# Designing a minibinder against the ribonuclease VapC

VapC is a bacterial ribonuclease, the toxin of the VapBC toxin–antitoxin system. The site addressed here combines exposed hydrophobic side chains and accessible loop backbone with charged residues nearby.

Target sequence: MAHARLRCSASASRTGQSRANHPRRPRRGPGRVSLYVDSSALLKRYIDEPGSAAAVEWLESDSDLITGRHTLVEVRRNLARLLRAPELARVKRAFGADLGSFGIVELDAATCELAATIAETSRVRSLDALHLGAAHRVGGSAIGFLTFDLLQAQAARALGFSVVGA

Starting minibinder, 83 residues: SAEEFREAMRDPELRDEIERFFFEQVRRPEDDDDDVSDDTLRYLAEQSIKVVAEQNGIPFDPEAAEPHVRAMIARYLEEKRRR

The two are predicted to dock like this:
Amino acid sequence: MAHARLRCSASASRTGQSRANHPRRPRRGPGRVSLYVDSSALLKRYIDEPGSAAAVEWLESDSDLITGRHTLVEVRRNLARLLRAPELARVKRAFGADLGSFGIVELDAATCELAATIAETSRVRSLDALHLGAAHRVGGSAIGFLTFDLLQAQAARALGFSVVGA
Amino acid sequence: SAEEFREAMRDPELRDEIERFFFEQVRRPEDDDDDVSDDTLRYLAEQSIKVVAEQNGIPFDPEAAEPHVRAMIARYLEEKRRR
Repeated sequence: MAHARLRCSASASRTGQSRANHPRRPRRGPGRVSLYVDSSALLKRYIDEPGSAAAVEWLESDSDLITGRHTLVEVRRNLARLLRAPELARVKRAFGADLGSFGIVELDAATCELAATIAETSRVRSLDALHLGAAHRVGGSAIGFLTFDLLQAQAARALGFSVVGA
Repeated sequence: SAEEFREAMRDPELRDEIERFFFEQVRRPEDDDDDVSDDTLRYLAEQSIKVVAEQNGIPFDPEAAEPHVRAMIARYLEEKRRR
């Protein structure tokens, strides 16, 4: 059983640019690029792993951050496997707060249908296909895709996404 | 350059970062015990070096990386035998 190192961060430091009285900037003009974030990347904000510094840089960029609804499930499961009380309770609260500033793609019928088509033609796991389907629903291949999973990155590039991270 | 890459790979901290990243890629978080094919294993090893090196500002050189690819695969297979 691997012991996860908790990434040492003051939650105010990670979200200090997003003070409570400063809502997310509205999208005002052309050229603002959305960044879809999968679970492998988001987890690195809370668990100190190779790539965590790079992941934090992307997550703190001036991009519109987007993820799928199932990211909640994946990250929560991994935090529970890797952390113990009281750290788990604290990190779950920080994650919940951080997720509140993401655009969330719901896994509706259209998104699941697209993900199924992707799964038929790519050798990715079902949850990975859901990330790709969700990202594609936002803006096709015109958006960035942040992942640290090399097989996911390969599939995302094959679909035409601009992949960062891995 | 190949020389820049070789020099950087003498740093044990960088090699450790690469190996931990590689083991993230090959160790499944699911309950699935599927073996990784030889081709996929080489891809993951080489790409782990490339991604981590480039994140540290070091240009990747495939020829210079080859001994490190082989060493990481060997360590994975040795660890797998111990299970």

The binder began with its second and third helices against target P50, F148, L150, L151 and Q154. All structures and binding outcomes here were computed, and none was measured. Each design was built on and compared with the reference, the best design up to that point. Mutations always refer to the binder.

## 1. E24D

E24, in helix 2, formed a salt bridge with target K44 and lay near target E49. Shortening it was predicted to weaken binding. D24 lost the bridge but stayed near E49, probably keeping the repulsion without the attraction.

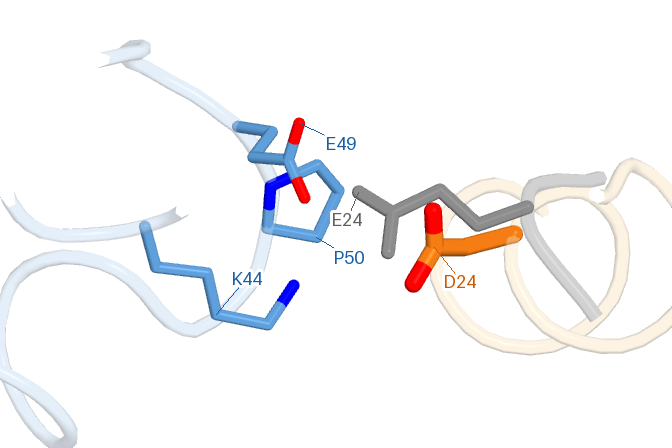
E24D near target K44, E49 and P50, with the old side chain gray, the new one orange and target residues blue. In every panel, a dashed line is a polar contact in that particular model; the text goes by what most predictions agree on, which may be fewer bonds.

## 2. R42K

R42, in helix 3, had no stable contact with the target. Predicted affinity was essentially unchanged, and the reference stayed. K42 made no lasting contact either, although binder E30 now touched target R77.

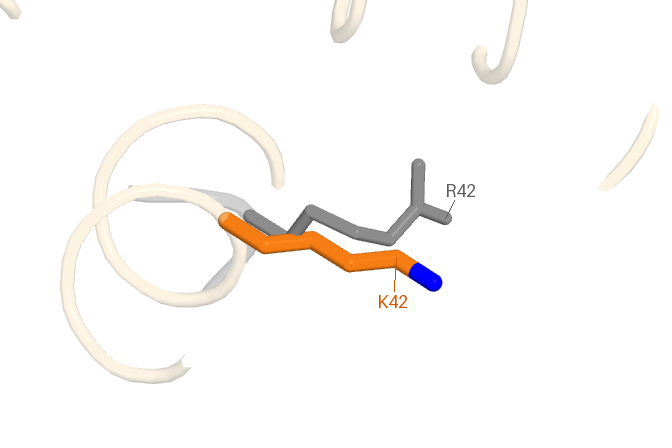
R42K, with no target residue close enough to draw.

## 3. E24Q/Q25F/L44W

Binder E24 paired with target K44, Q25 hydrogen-bonded to the backbone of target F148 and L150, and L44 rested on target L150 and L151. The design scored far below the reference and could not be placed reliably. Lost polar bonds or crowding by the rings could have been responsible.

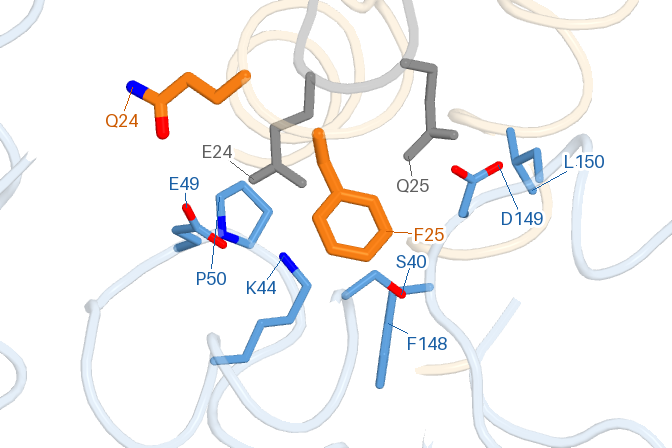
Q25F and E24Q overlaid on the earlier pose, near target K44, E49, F148 and L150.

## 4. E17P

E17, in helix 2, lay against target P50. The mutant was predicted to bind more weakly. P17 kept that contact, so the cost may have come from proline disturbing the helix backbone.

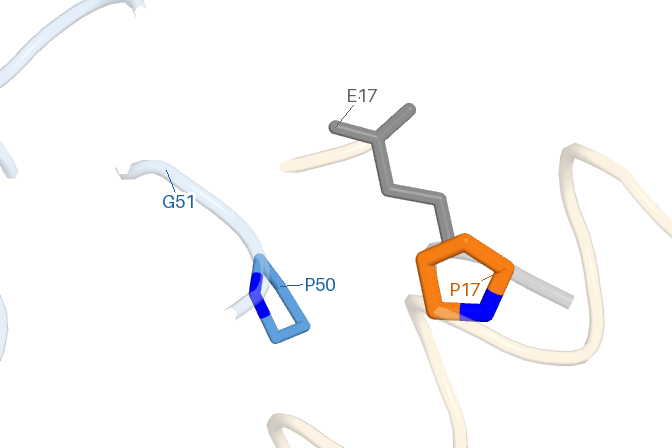
E17P beside target P50 and G51.

## 5. P29A

P29, in helix 2, only grazed target R77 and R125. Alanine was predicted to strengthen binding, and this design became the reference. A29 merely brushed target R125 and L151, so contacts explained little. Restoring the backbone amide hydrogen that proline lacks may have steadied the helix.

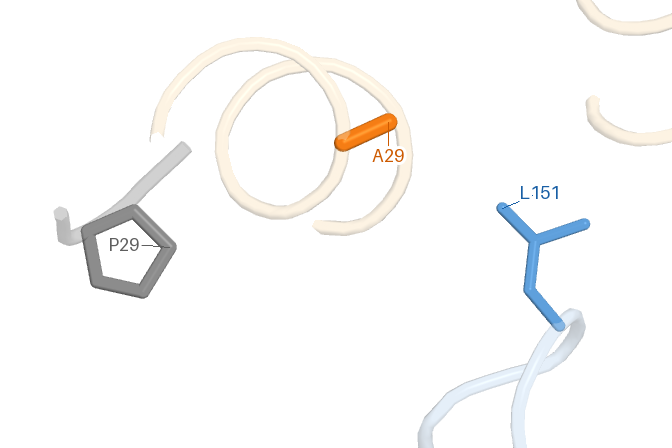
P29A near target L151, with the old binder overlaid on the new pose.

## 6. A29E/D34E/Q47E

Binder A29 brushed target R125 and L151, loop residue D34 had no regular partner, and Q47 leaned on target L150. The design scored level with the reference and was not kept. E29 reached L151 but approached the like charge of target D149, perhaps offsetting the gain. E34 stayed free, E47 held L150, and binder Q55 gained a hydrogen bond to the target G165 backbone.

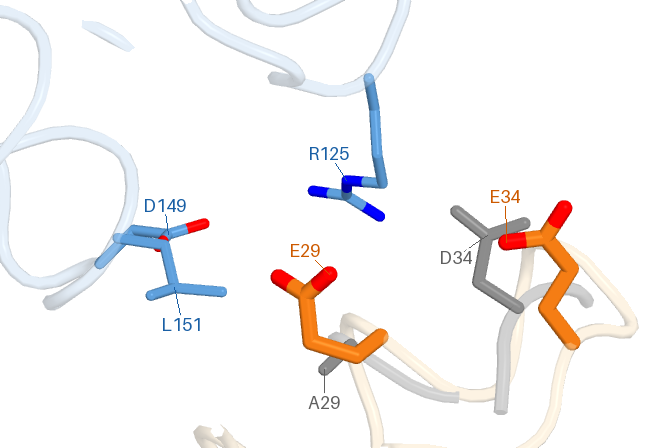
A29E and D34E with target R125, D149 and L151.

## 7. Y43L

Y43, in helix 3, covered target L151 and Q154. Predicted affinity was lower with leucine. L43 hardly reached either residue, suggesting that this position needed the ring's length and broad face as well as hydrophobicity.

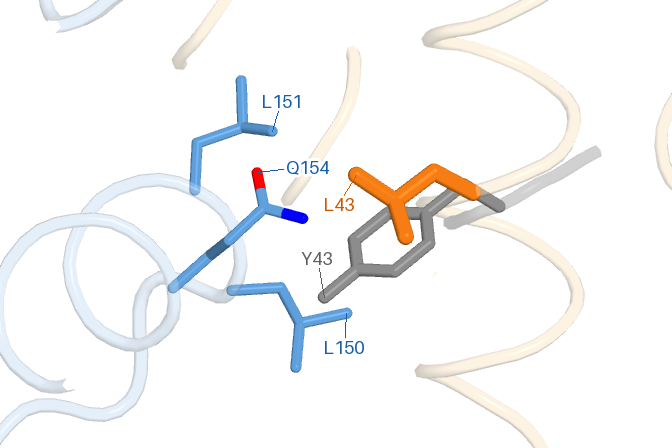
Y43L beside target L150, L151 and Q154.

## 8. E17N/F21Q/L44G

Binder E17 touched target P50, F21 spanned P50 and L150, and L44 sat against L150 and L151. These mutations were predicted to weaken binding greatly, and the binding mode became uncertain. Removing hydrophobic side chains from both helices was a likely cause, though no mutation was isolated.

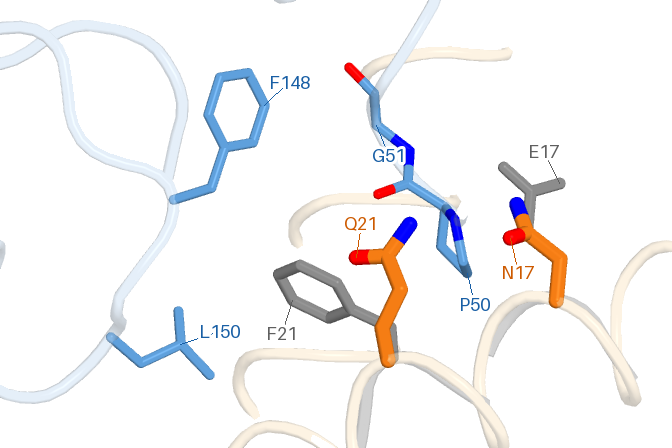
F21Q and E17N overlaid on the earlier pose, near target P50, F148 and L150.

## 9. S48I

S48, in helix 3, made only glancing contact with target L150. The mutant scored far below the reference. I48 packed against L150, but the binder shifted: F21 and Q47 left L150 and E17 left target P50, while Q25 met target D149. The branched side chain apparently needed more room than was available.

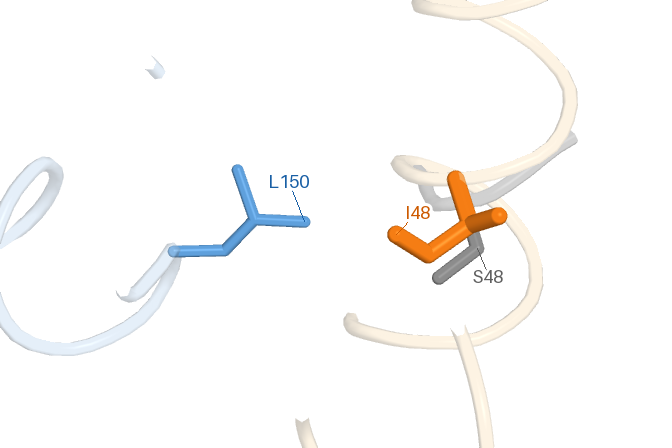
S48I at target L150, with the old binder overlaid on the new pose.

## 10. Q25R

Q25, in helix 2, lay on target L150 and hydrogen-bonded to the F148 and L150 backbone. With arginine, the design was predicted to bind much more weakly and had no dependable pose. Glutamine's compact amide can both donate and accept hydrogen bonds, a fit that neither arginine nor the earlier phenylalanine was likely to reproduce.

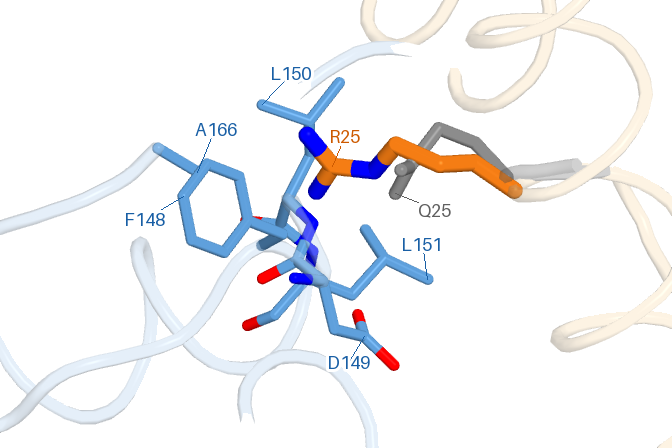
Q25R overlaid on the earlier pose, near target F148, D149 and L150.

## 11. R20G/D32Q/L44I

Binder R20 rested on target P50, D32 on R125, and L44 on L150 and L151. Predicted affinity was lower. Q32 kept its contact, but G20 and I44 only skimmed P50 and L150 respectively, and binder E17 lost P50. Thinner packing at either patch could explain the decline.

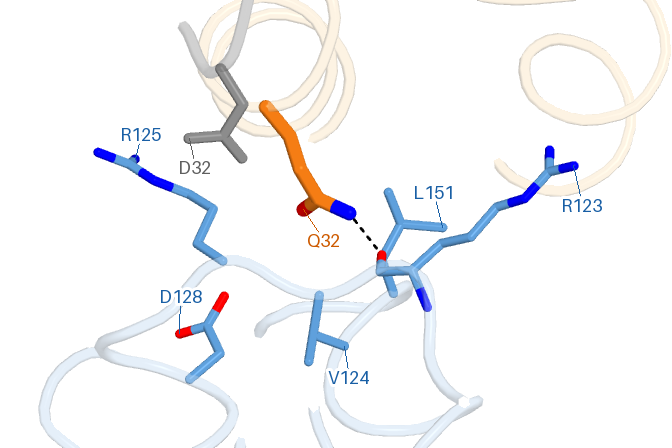
D32Q near target R123, V124 and R125, with the old binder overlaid on the new pose.

## 12. F21Y

F21, in helix 2, packed against target P50 and L150. Tyrosine left predicted binding about the same and was not adopted. Y21 kept both contacts and added packing and a backbone hydrogen bond with target F148, while binder T40 lost target L151. The shared aromatic ring seemed to matter more than the hydroxyl.

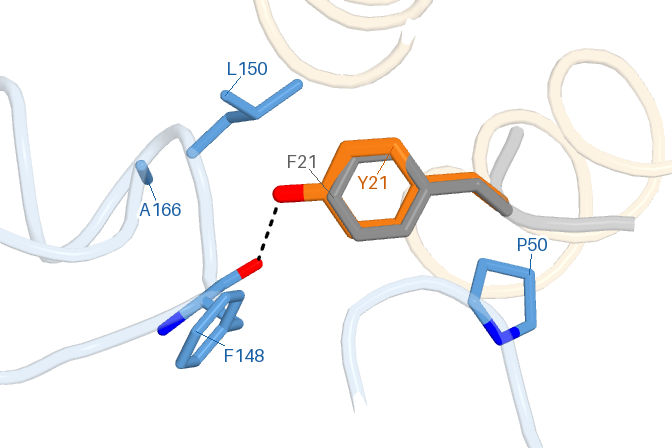
F21Y among target P50, F148, L150 and A166.

## 13. R20T/E24T/D31Q

Binder R20 contacted target P50, E24 bridged to K44, and D31 just reached R77. The design scored below the reference. T20 retained P50, and Q31 packed against and hydrogen-bonded to target R125, but T24 had no steady partner. As with E24D, losing the salt bridge may have contributed.

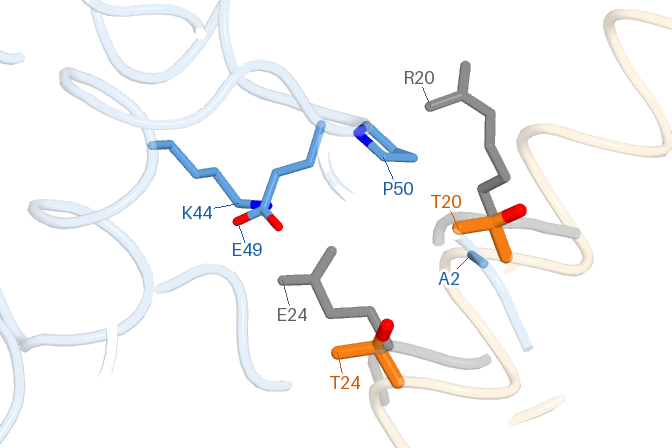
E24T and R20T near target K44, E49 and P50.

## 14. D31E

D31, in helix 2, had only marginal contact with target R77. The mutant was predicted to bind more tightly and became the reference. E31 formed salt bridges with target R77 and R125, presumably thanks to its extra methylene. Binder E24 also left target K44 and E49 to pair with R81, while binder R27 approached the like charges of R77 and R81.

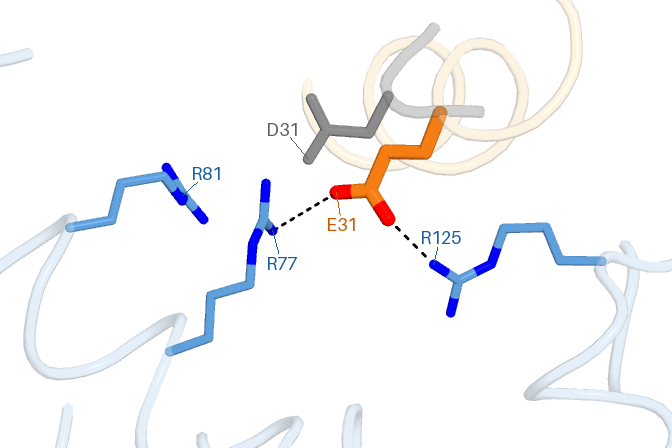
D31E with target R77, R81 and R125.

## 15. E24W

Binder E24 now paired with target R81. Tryptophan was predicted to weaken binding. W24 packed against target S40, F148 and D149, and binder R28 against target R125, but binder E17 lost target P50. The new packing apparently could not replace a carboxylate able to reach a basic residue.

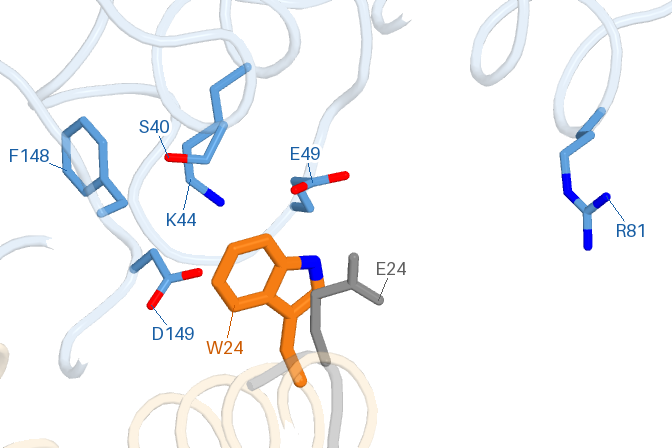
E24W among target S40, R81, F148 and D149.

## 16. Q55N

Q55, in helix 3, lightly touched target G51, A54, F148 and G165. Predicted affinity barely moved, and the reference stood. N55 only grazed G165, suggesting that the lost contacts had contributed little.

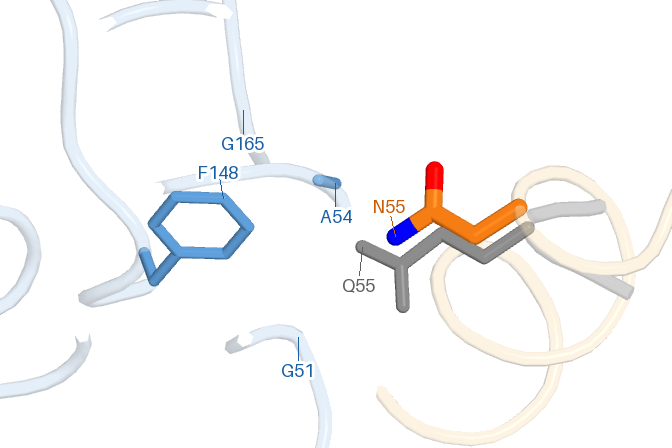
Q55N near target G51, A54, F148 and G165.

## 17. D32L/V52M/Q55N

Binder D32 lay against target R125, V52 had no consistent partner, and Q55 made its light contacts around target G165. Together the mutations were predicted to strengthen binding, and all were kept. L32 packed on target V124 and R125, M52 reached P50, and N55 lay on A54 and hydrogen-bonded to the G165 backbone. Binder E24 lost its bridge to target R81, and binder R27 moved away from target R77 and R81. Since Q55N alone had been neutral, the gain probably involved the new hydrophobic contacts, possibly in concert with N55.

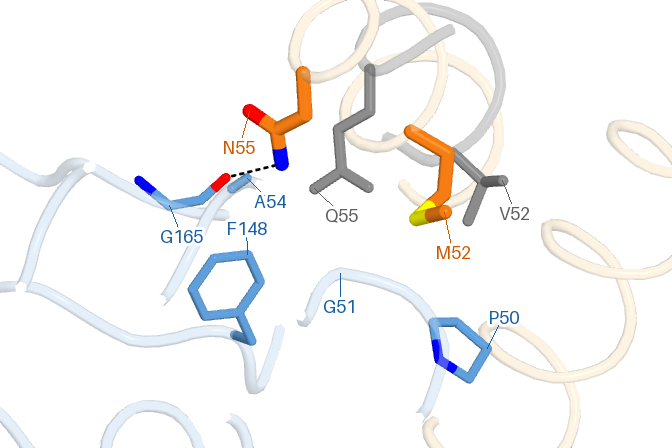
Q55N and V52M with target P50, A54, F148 and G165.

## The best design

Design 17 was the best overall, carrying P29A/D31E/D32L/V52M/Q55N. Its interface was modelled with confidence, and its predicted affinity was far higher than that of the starting binder.

Final sequence: SAEEFREAMRDPELRDEIERFFFEQVRRAEELDDDVSDDTLRYLAEQSIKVMAENNGIPFDPEAAEPHVRAMIARYLEEKRRR

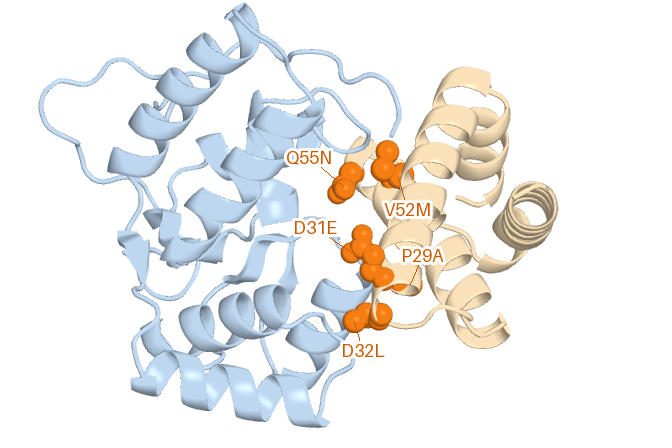
The final complex, with the target pale blue, the binder pale orange and side chains that differ from the start as orange spheres.

## What the predictions favor against VapC

At the center, the predictions favored an aromatic ring at binder position 21 over target P50, F148 and L150, and glutamine at 25 to bond with the F148 and L150 backbone. Binder Y43 supplied a broad ring against target Q154. Binder L44 covered target L150 and L151, and every design replacing it scored lower, though always with other mutations present. A small residue at 48 appeared to leave room for L150.

Around target R123, R125 and D149, charge pairing and reach appeared to matter. Glutamate at 31 was preferred to aspartate and bridged to R125. In the final model, binder D33 paired with R123, and binder R28 with target D128 and D149. Binder L32, M52 and N55 were favored as a set, extending the interface over target V124, P50, A54 and G165. Glutamate also remained the best-supported choice at 24, although its partner varied and the final model showed no bridge there.

The predictions argued against proline at 17 or 29 in helix 2, bulk at 48, replacing Q25, and trimming the hydrophobic side chains around target L150. Added contacts alone were a poor guide, as S48I and E24W both made new ones while displacing others and lowering predicted affinity.